# Fitting a nanobody to an alpha-macroglobulin-like TED domain

The surface this nanobody covers is a short loop and the helices around it, on a tetrapod protein containing an alpha-macroglobulin-like TED domain. All structures and changes in binding described here come from computation, and none has been checked by measurement.

Target: MMGAALQNIDRLLAMPHGCGEQNMVRFAPNIYIQQYLEKSGQLTPEIRDKAQGFLKSGYQRELKYKHDDGSYSAFGKSDATGNTWLTAFVVKCFGQARPYIFIDQQHIEDALKWLQQHQMESGCFQSVGKLLNNALQV

Starting nanobody: EVQLVESGGGLVQAGGSLRLSCAASGSDVSKVGIGWYRQAPGKQRVVVASIYSGGSTEYSNSVKGRFTISRDNAKNTVYLQMNSLKPEDTAVYYCWLQSAGVKAYWGQGTQVTVSS

Structure prediction before any mutation:
Amino acid sequence: MMGAALQNIDRLLAMPHGCGEQNMVRFAPNIYIQQYLEKSGQLTPEIRDKAQGFLKSGYQRELKYKHDDGSYSAFGKSDATGNTWLTAFVVKCFGQARPYIFIDQQHIEDALKWLQQHQMESGCFQSVGKLLNNALQV
Amino acid sequence: EVQLVESGGGLVQAGGSLRLSCAASGSDVSKVGIGWYRQAPGKQRVVVASIYSGGSTEYSNSVKGRFTISRDNAKNTVYLQMNSLKPEDTAVYYCWLQSAGVKAYWGQGTQVTVSS
Repeated sequence: MMGAALQNIDRLLAMPHGCGEQNMVRFAPNIYIQQYLEKSGQLTPEIRDKAQGFLKSGYQRELKYKHDDGSYSAFGKSDATGNTWLTAFVVKCFGQARPYIFIDQQHIEDALKWLQQHQMESGCFQSVGKLLNNALQV
Repeated sequence: EVQLVESGGGLVQAGGSLRLSCAASGSDVSKVGIGWYRQAPGKQRVVVASIYSGGSTEYSNSVKGRFTISRDNAKNTVYLQMNSLKPEDTAVYYCWLQSAGVKAYWGQGTQVTVSS
């Protein structure tokens, strides 16, 4: 039995907005809700097109927060440097969105290169790097 | 490993039609973004048509109304029906696939030549 929070779940689809962090936090549900509705046989063309539109808008908006070195931050180039957490989150979300919208591969590659260059010393960050690669593969 | 094999290209007169096929292996075409880009000699590649998980499609303005992308999930194959072909459609057409994750895939390409 689905709980009350899952009824009318398509109303949770929403236009991403805000700074680089807020935009991505609002971007991700559009992927997960679409995946849920798809697997449960409830994805209508209307809901699919709505989710796709929100993903496209959120993707384009997030690019405004991209630095020249491929990283992302809450306020983009107004920040002195990219943010490791946000850049990794962008890669994860863009990778998850690729079945649903066009994602220019260069953005993912630029971000991964930046993350590799900013990995922490020793095995903890090496393990995170491998996890990011493995977790983003289907 | 994901492999994409294009076929169906050739020489055709302006106003004619061709149907391109992209047979995929190693990935389920119903669960990915998959489509076509083309590259004319001396030019940058451009995305022409795409179909996504759930069936939504997108077309570049230059081919809207003339090209149709479709998917046969049972054959794990994507098609590009190209009608009302023009000389500017002359290019190598590549199938591309983007699955969830960081890796994208491309085929070897099939030549389409449209003579006037």

Numbering runs sequentially along each chain, without an antibody scheme. Each design mutates the binder and is compared with the working design, the best so far.

## Design 1

Problem: We change Ala100 to Tyr and Val102 to Ala in CDR3. Ala100 rests on target Pro99, and Val102 on target Ile108, Leu112 and Leu136. Can this variant out-bind the working design?

Solution: No, it is predicted to fall short. The tyrosine meets target Gln96 and Val138, but the alanine loses the hydrophobic contacts. That loss may be responsible, though neither mutation is isolated.

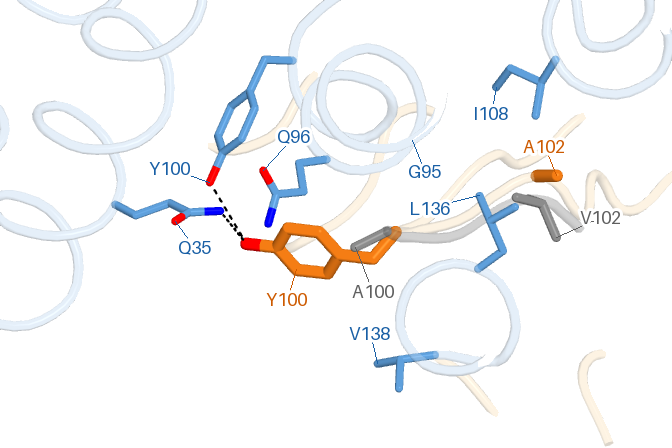
Ala100 to Tyr and Val102 to Ala near target Gln96, Ile108 and Val138, with old side chains gray, new ones orange and target residues blue. These views use one predicted model apiece and draw its polar contacts as dashes; the discussion ignores those that don't recur across predictions.

## Design 2

Problem: Val102 to Leu enlarges that hydrophobic side chain, and Ala104 to Gln replaces one that grazes target Arg98 and Gln105. Help, hindrance or neither?

Solution: Neither, the prediction says. Leucine keeps target Ile108 and Leu112 and trades Leu136 for Val91, while the glutamine engages target Gln105. The patch seems to accept either branched side chain.

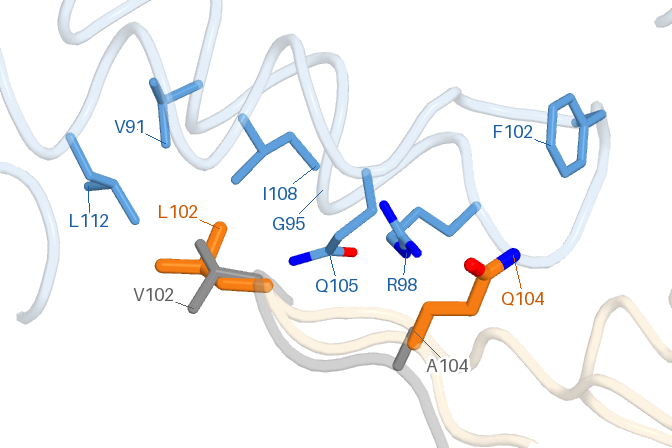
Val102 to Leu and Ala104 to Gln beside target Val91, Gln105, Ile108 and Leu112.

## Design 3

Problem: CDR1's Gly33 only brushes target Arg98 and Pro99. Is Gly33 to Asn a downgrade?

Solution: Yes, a large predicted downgrade, with no reliable placement on the target. There may be no room for a side chain here.

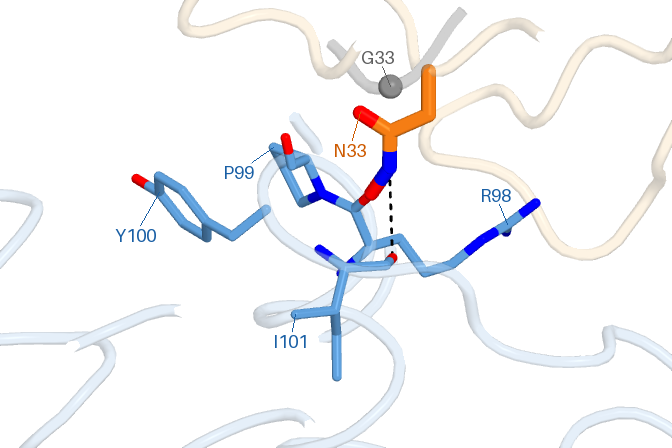
Gly33 to Asn near target Arg98 and Pro99.

## Design 4

Problem: CDR2's Tyr52 lies along target Pro99 through Phe102 and hydrogen-bonds to the Phe102 backbone. CDR3's Ser99 skims target Gly95, Arg98 and Pro99. Do Tyr52 to Leu and Ser99 to Thr bind better or worse?

Solution: Worse, as modelled. Leucine reaches only target Ile101 and Phe102, and the threonine stays marginal. The binder shifts, and its Ser53 loses target Glu38 and Pro99, suggesting that the ring helps seat CDR2.

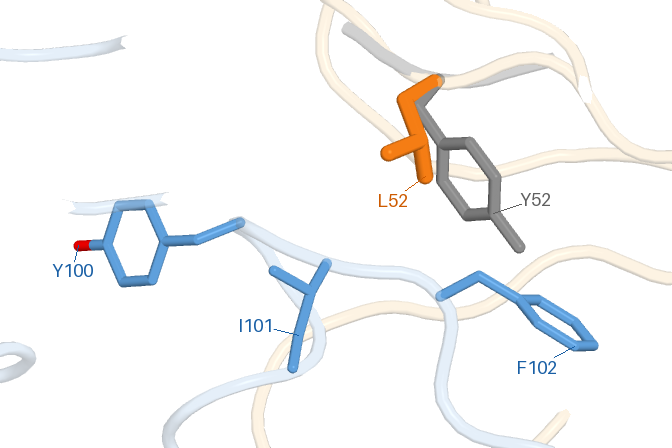
Tyr52 to Leu beside target Ile101 and Phe102, with the old binder laid onto the new pose.

## Design 5

Problem: Now Tyr52 to Leu accompanies Val32 to Met, at a CDR1 residue just grazing target Pro99. Do we lose affinity?

Solution: Yes, predicted affinity falls. Methionine finds no steady partner, and binder Ser53 again loses target Glu38 and Pro99. The shared leucine is the natural suspect.

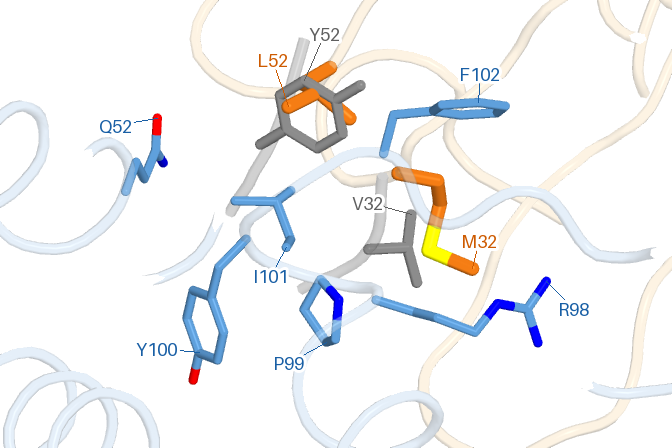
Tyr52 to Leu and Val32 to Met, with target Pro99 through Phe102.

## Design 6

Problem: Tyr52 to Leu alone replaces the ring lying along the target loop. Can it beat the working design?

Solution: No, it is predicted to fall far short, and no dependable pose emerges. Leucine probably cannot replace the ring's breadth and hydroxyl. The contacts do not explain why the paired versions suffer less.

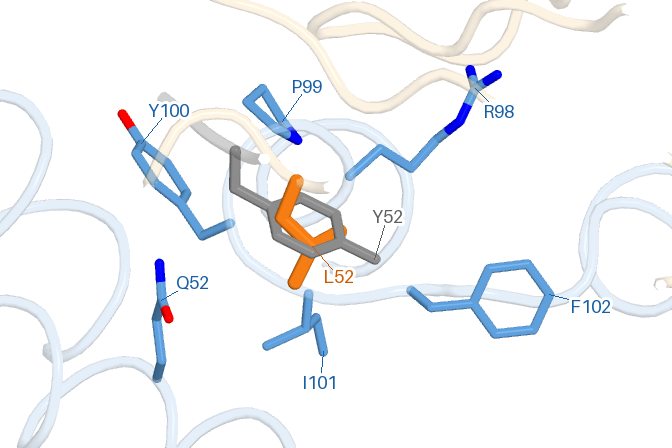
Tyr52 to Leu beside target Pro99 through Phe102.

## Design 7

Problem: Gly33 to Met, next to target Arg98 and Pro99, comes with Lys103 to Tyr in CDR3, where the binder's backbone hydrogen-bonds to target Arg98. What is the verdict?

Solution: A major predicted hindrance, leaving the binder's position uncertain. Design 3 points toward crowding at position 33.

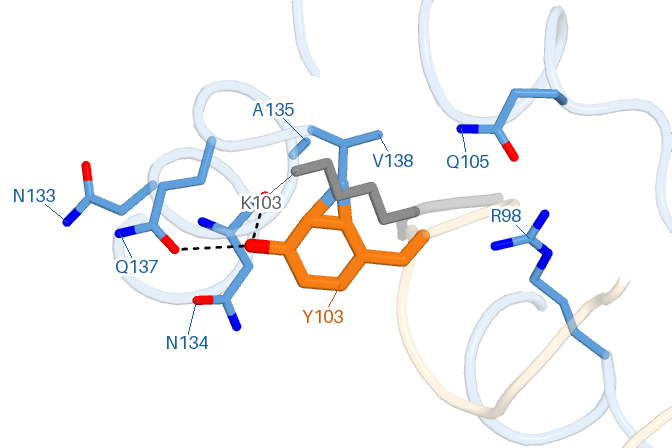
Lys103 to Tyr near target Arg98 and Gln105.

## Design 8

Problem: Lys103 to Tyr now joins Gly54 to Trp in CDR2, whose backbone hydrogen-bonds to target Arg48. Should we call this a downgrade?

Solution: No, the computed result is a lateral move. Tryptophan leans on target Arg48 and Tyr100, while the pose shifts and binder Ser53 loses contacts. Position 103 keeps its backbone bond, which needs no particular side chain, adding to the suspicion of Met33 in design 7.

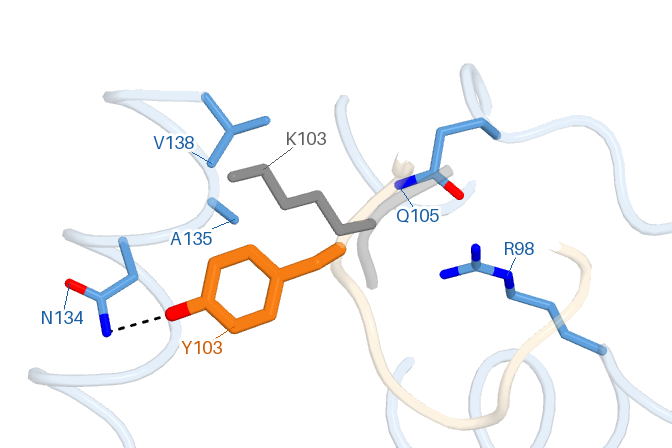
Lys103 to Tyr with target Arg98, Gln105 and Val138.

## Design 9

Problem: CDR3's Gln98 hydrogen-bonds to the backbone of target Arg98, Ile101 and Ile103. Would Gln98 to Met bind better or worse?

Solution: Far worse in the prediction, with no trustworthy pose. Methionine is similar in size but lacks the amide, which likely anchors the target loop by both donating and accepting hydrogen bonds.

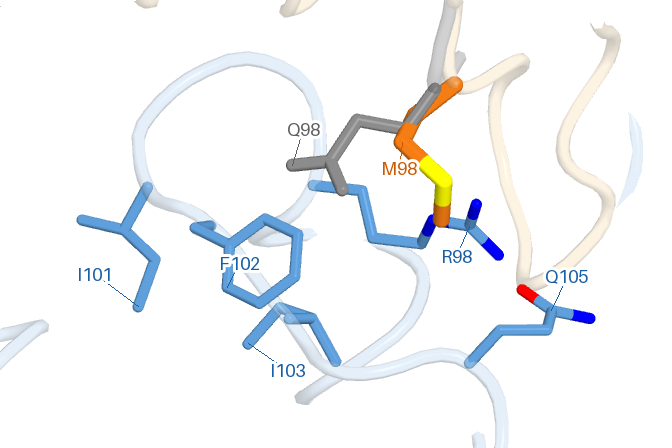
Gln98 to Met, laid onto the earlier pose, beside target Arg98, Ile101 and Ile103.

## Design 10

Problem: Tyr52 to Ser keeps a hydroxyl but removes the ring spanning target Pro99 through Phe102. Does that cost affinity?

Solution: Yes, computed affinity drops. Serine touches only target Tyr100, and binder Gly54 loses its bond to target Arg48. So short a side chain presumably cannot cover the loop.

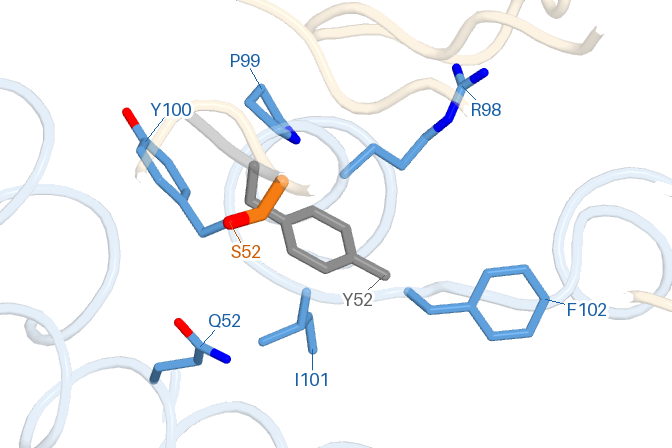
Tyr52 to Ser beside target Pro99 through Phe102.

## Design 11

Problem: Tyr52 to Val replaces the same ring, while Gly54 to Tyr adds one where the backbone meets target Arg48. Can the pair come out ahead?

Solution: No, it is predicted to tie. Valine touches target Tyr100 and Ile101. The new tyrosine nestles among target Gln34, Glu38, Leu43, Arg48, Gln52 and Tyr100, hydrogen-bonding to Glu38, and plausibly offsets the lost ring.

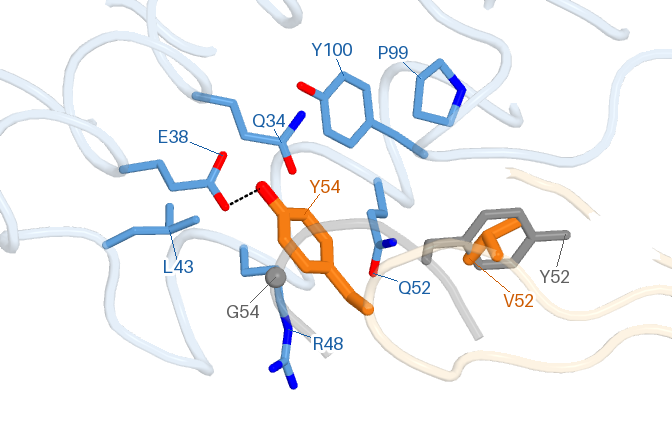
Tyr52 to Val and Gly54 to Tyr, with target Glu38, Leu43, Arg48 and Tyr100.

## Design 12

Problem: Ala100 to Thr slightly enlarges the CDR3 residue resting on target Pro99. Does it help, hinder or do neither?

Solution: It is predicted to help, and becomes the working design. Threonine only brushes target Gly95, Gln96 and Pro99, so the contacts do not explain the gain.

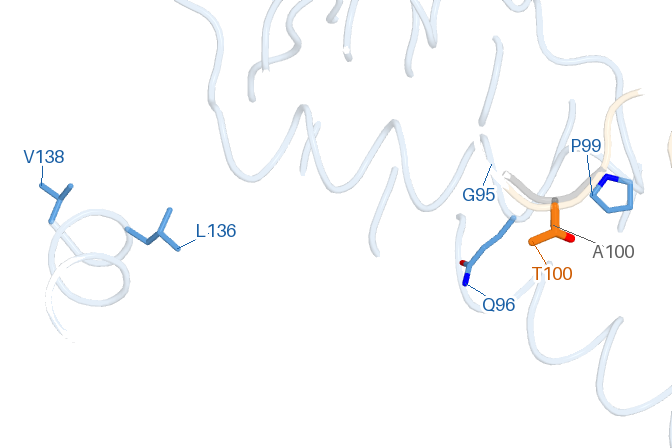
Ala100 to Thr near target Gly95, Gln96 and Pro99.

## Design 13

Problem: CDR2's Ser53 lies against target Pro99 and Tyr100, sharing a backbone hydrogen bond with Pro99. Is Ser53 to Lys a step down?

Solution: No, it is modelled as a sideways step, and serine stays. Lysine keeps those contacts and adds a salt bridge to target Glu38, perhaps repaying only the cost of ordering a flexible side chain.

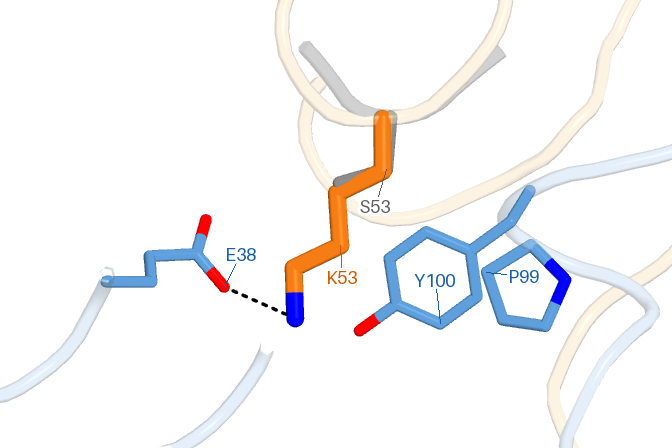
Ser53 to Lys with target Glu38, Pro99 and Tyr100.

## Design 14

Problem: CDR2's Ser56 hydrogen-bonds to target Gln52, and Ser99 skims target Gly95, Arg98 and Pro99. With Ser56 to Gly and Ser99 to Asn, is binding better or worse?

Solution: Better, by prediction, and both mutations join the working design. Glycine gives up its bond, but binder Gly54's backbone gains one to target Glu38. Asn99's backbone bonds to target Arg98 as binder Val102's lets go. Both loops may settle more comfortably, though neither mutation can take sole credit.

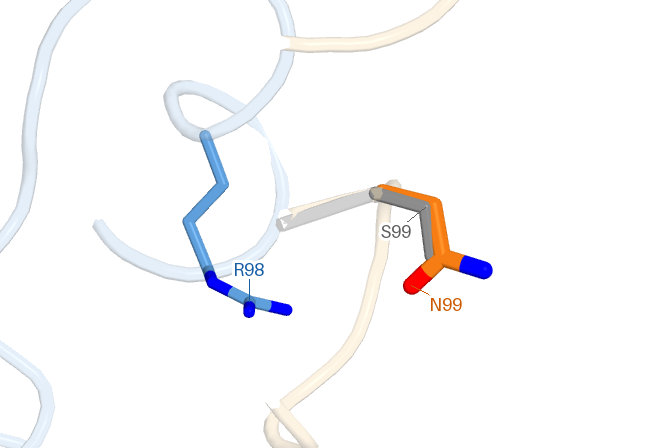
Ser99 to Asn beside target Arg98.

## Design 15

Problem: Tyr52 to Arg swaps the ring on target Pro99 through Phe102 for a long, charged side chain. Is affinity lost?

Solution: Yes, predicted affinity falls steeply, and the binder has no convincing placement. Charge probably suits this largely hydrophobic stretch poorly.

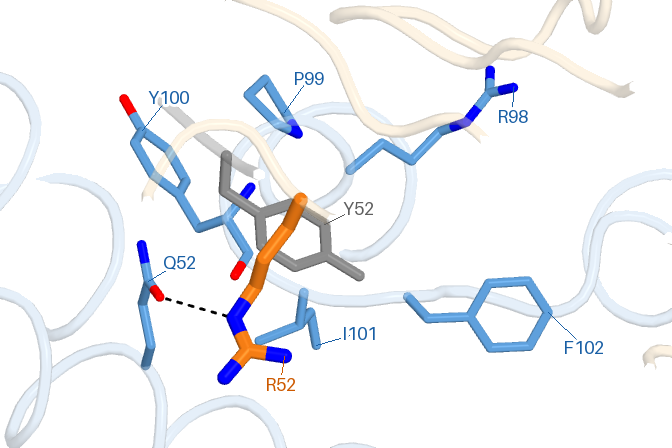
Tyr52 to Arg beside target Pro99 through Phe102.

## Design 16

Problem: CDR2's Glu58 touches target Lys56 and forms a salt bridge with it, while Asn99's backbone bonds to target Arg98. Can Glu58 to Asp with Asn99 to Glu outdo the working design?

Solution: No, it is expected to bind less well. The shorter aspartate keeps the bridge but loses the packing, and binder positions 99 and 103 lose their backbone bonds to target Arg98. Either mutation could be responsible.

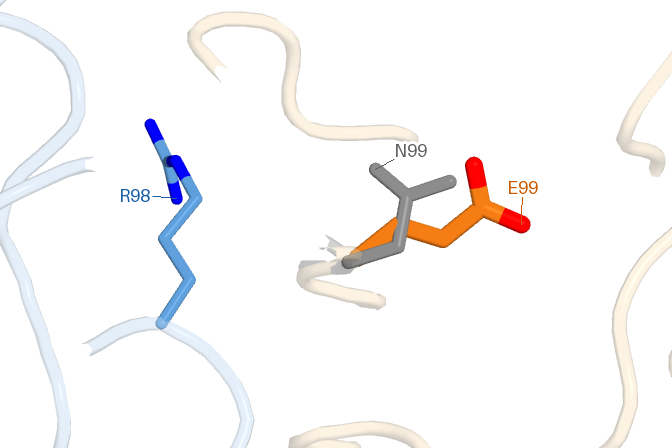
Asn99 to Glu beside target Arg98.

## Design 17

Problem: Tyr52 to Gly removes the side chain covering target Pro99 through Phe102. Help, hindrance or neither?

Solution: A large predicted hindrance. Glycine hardly reaches the target loop, and binder Ser53 loses its packing there and its bond to target Glu38. New contacts from binder Gly33 and Ser50 apparently cannot compensate.

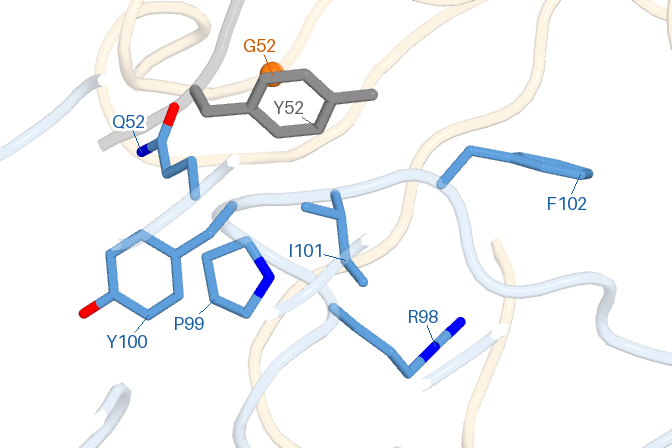
Tyr52 to Gly beside target Pro99 through Phe102.

## What this target wants

The best overall is design 14, carrying Ser56 to Gly, Ser99 to Asn and Ala100 to Thr. It is predicted to bind far better than the start, with moderate confidence in the interface.

Final nanobody: EVQLVESGGGLVQAGGSLRLSCAASGSDVSKVGIGWYRQAPGKQRVVVASIYSGGGTEYSNSVKGRFTISRDNAKNTVYLQMNSLKPEDTAVYYCWLQNTGVKAYWGQGTQVTVSS

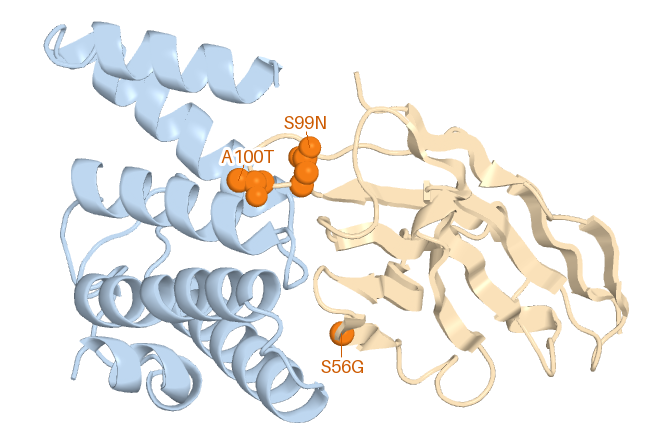
The final complex, with the target pale blue, the binder pale orange and side chains that differ from the start as orange spheres.

The predictions favor a binder that grips the target loop from Pro99 to Ile103. They call for tyrosine at binder position 52 to cover it and glutamine at 98 to bond with its backbone, while binder Val47 and Trp96 flank target Phe102. A branched hydrophobic residue at 102 suits target Ile108 and Leu112, and glutamate at 58 pairs with target Lys56.

They also favor threonine at binder position 100, and glycine at 56 together with asparagine at 99. Positions 53, 54 and 103 appear more tolerant. The changes to avoid are adding a side chain at Gly33, removing Gln98's amide and replacing Tyr52, whose loss breaks even only when valine there is paired with tyrosine at 54.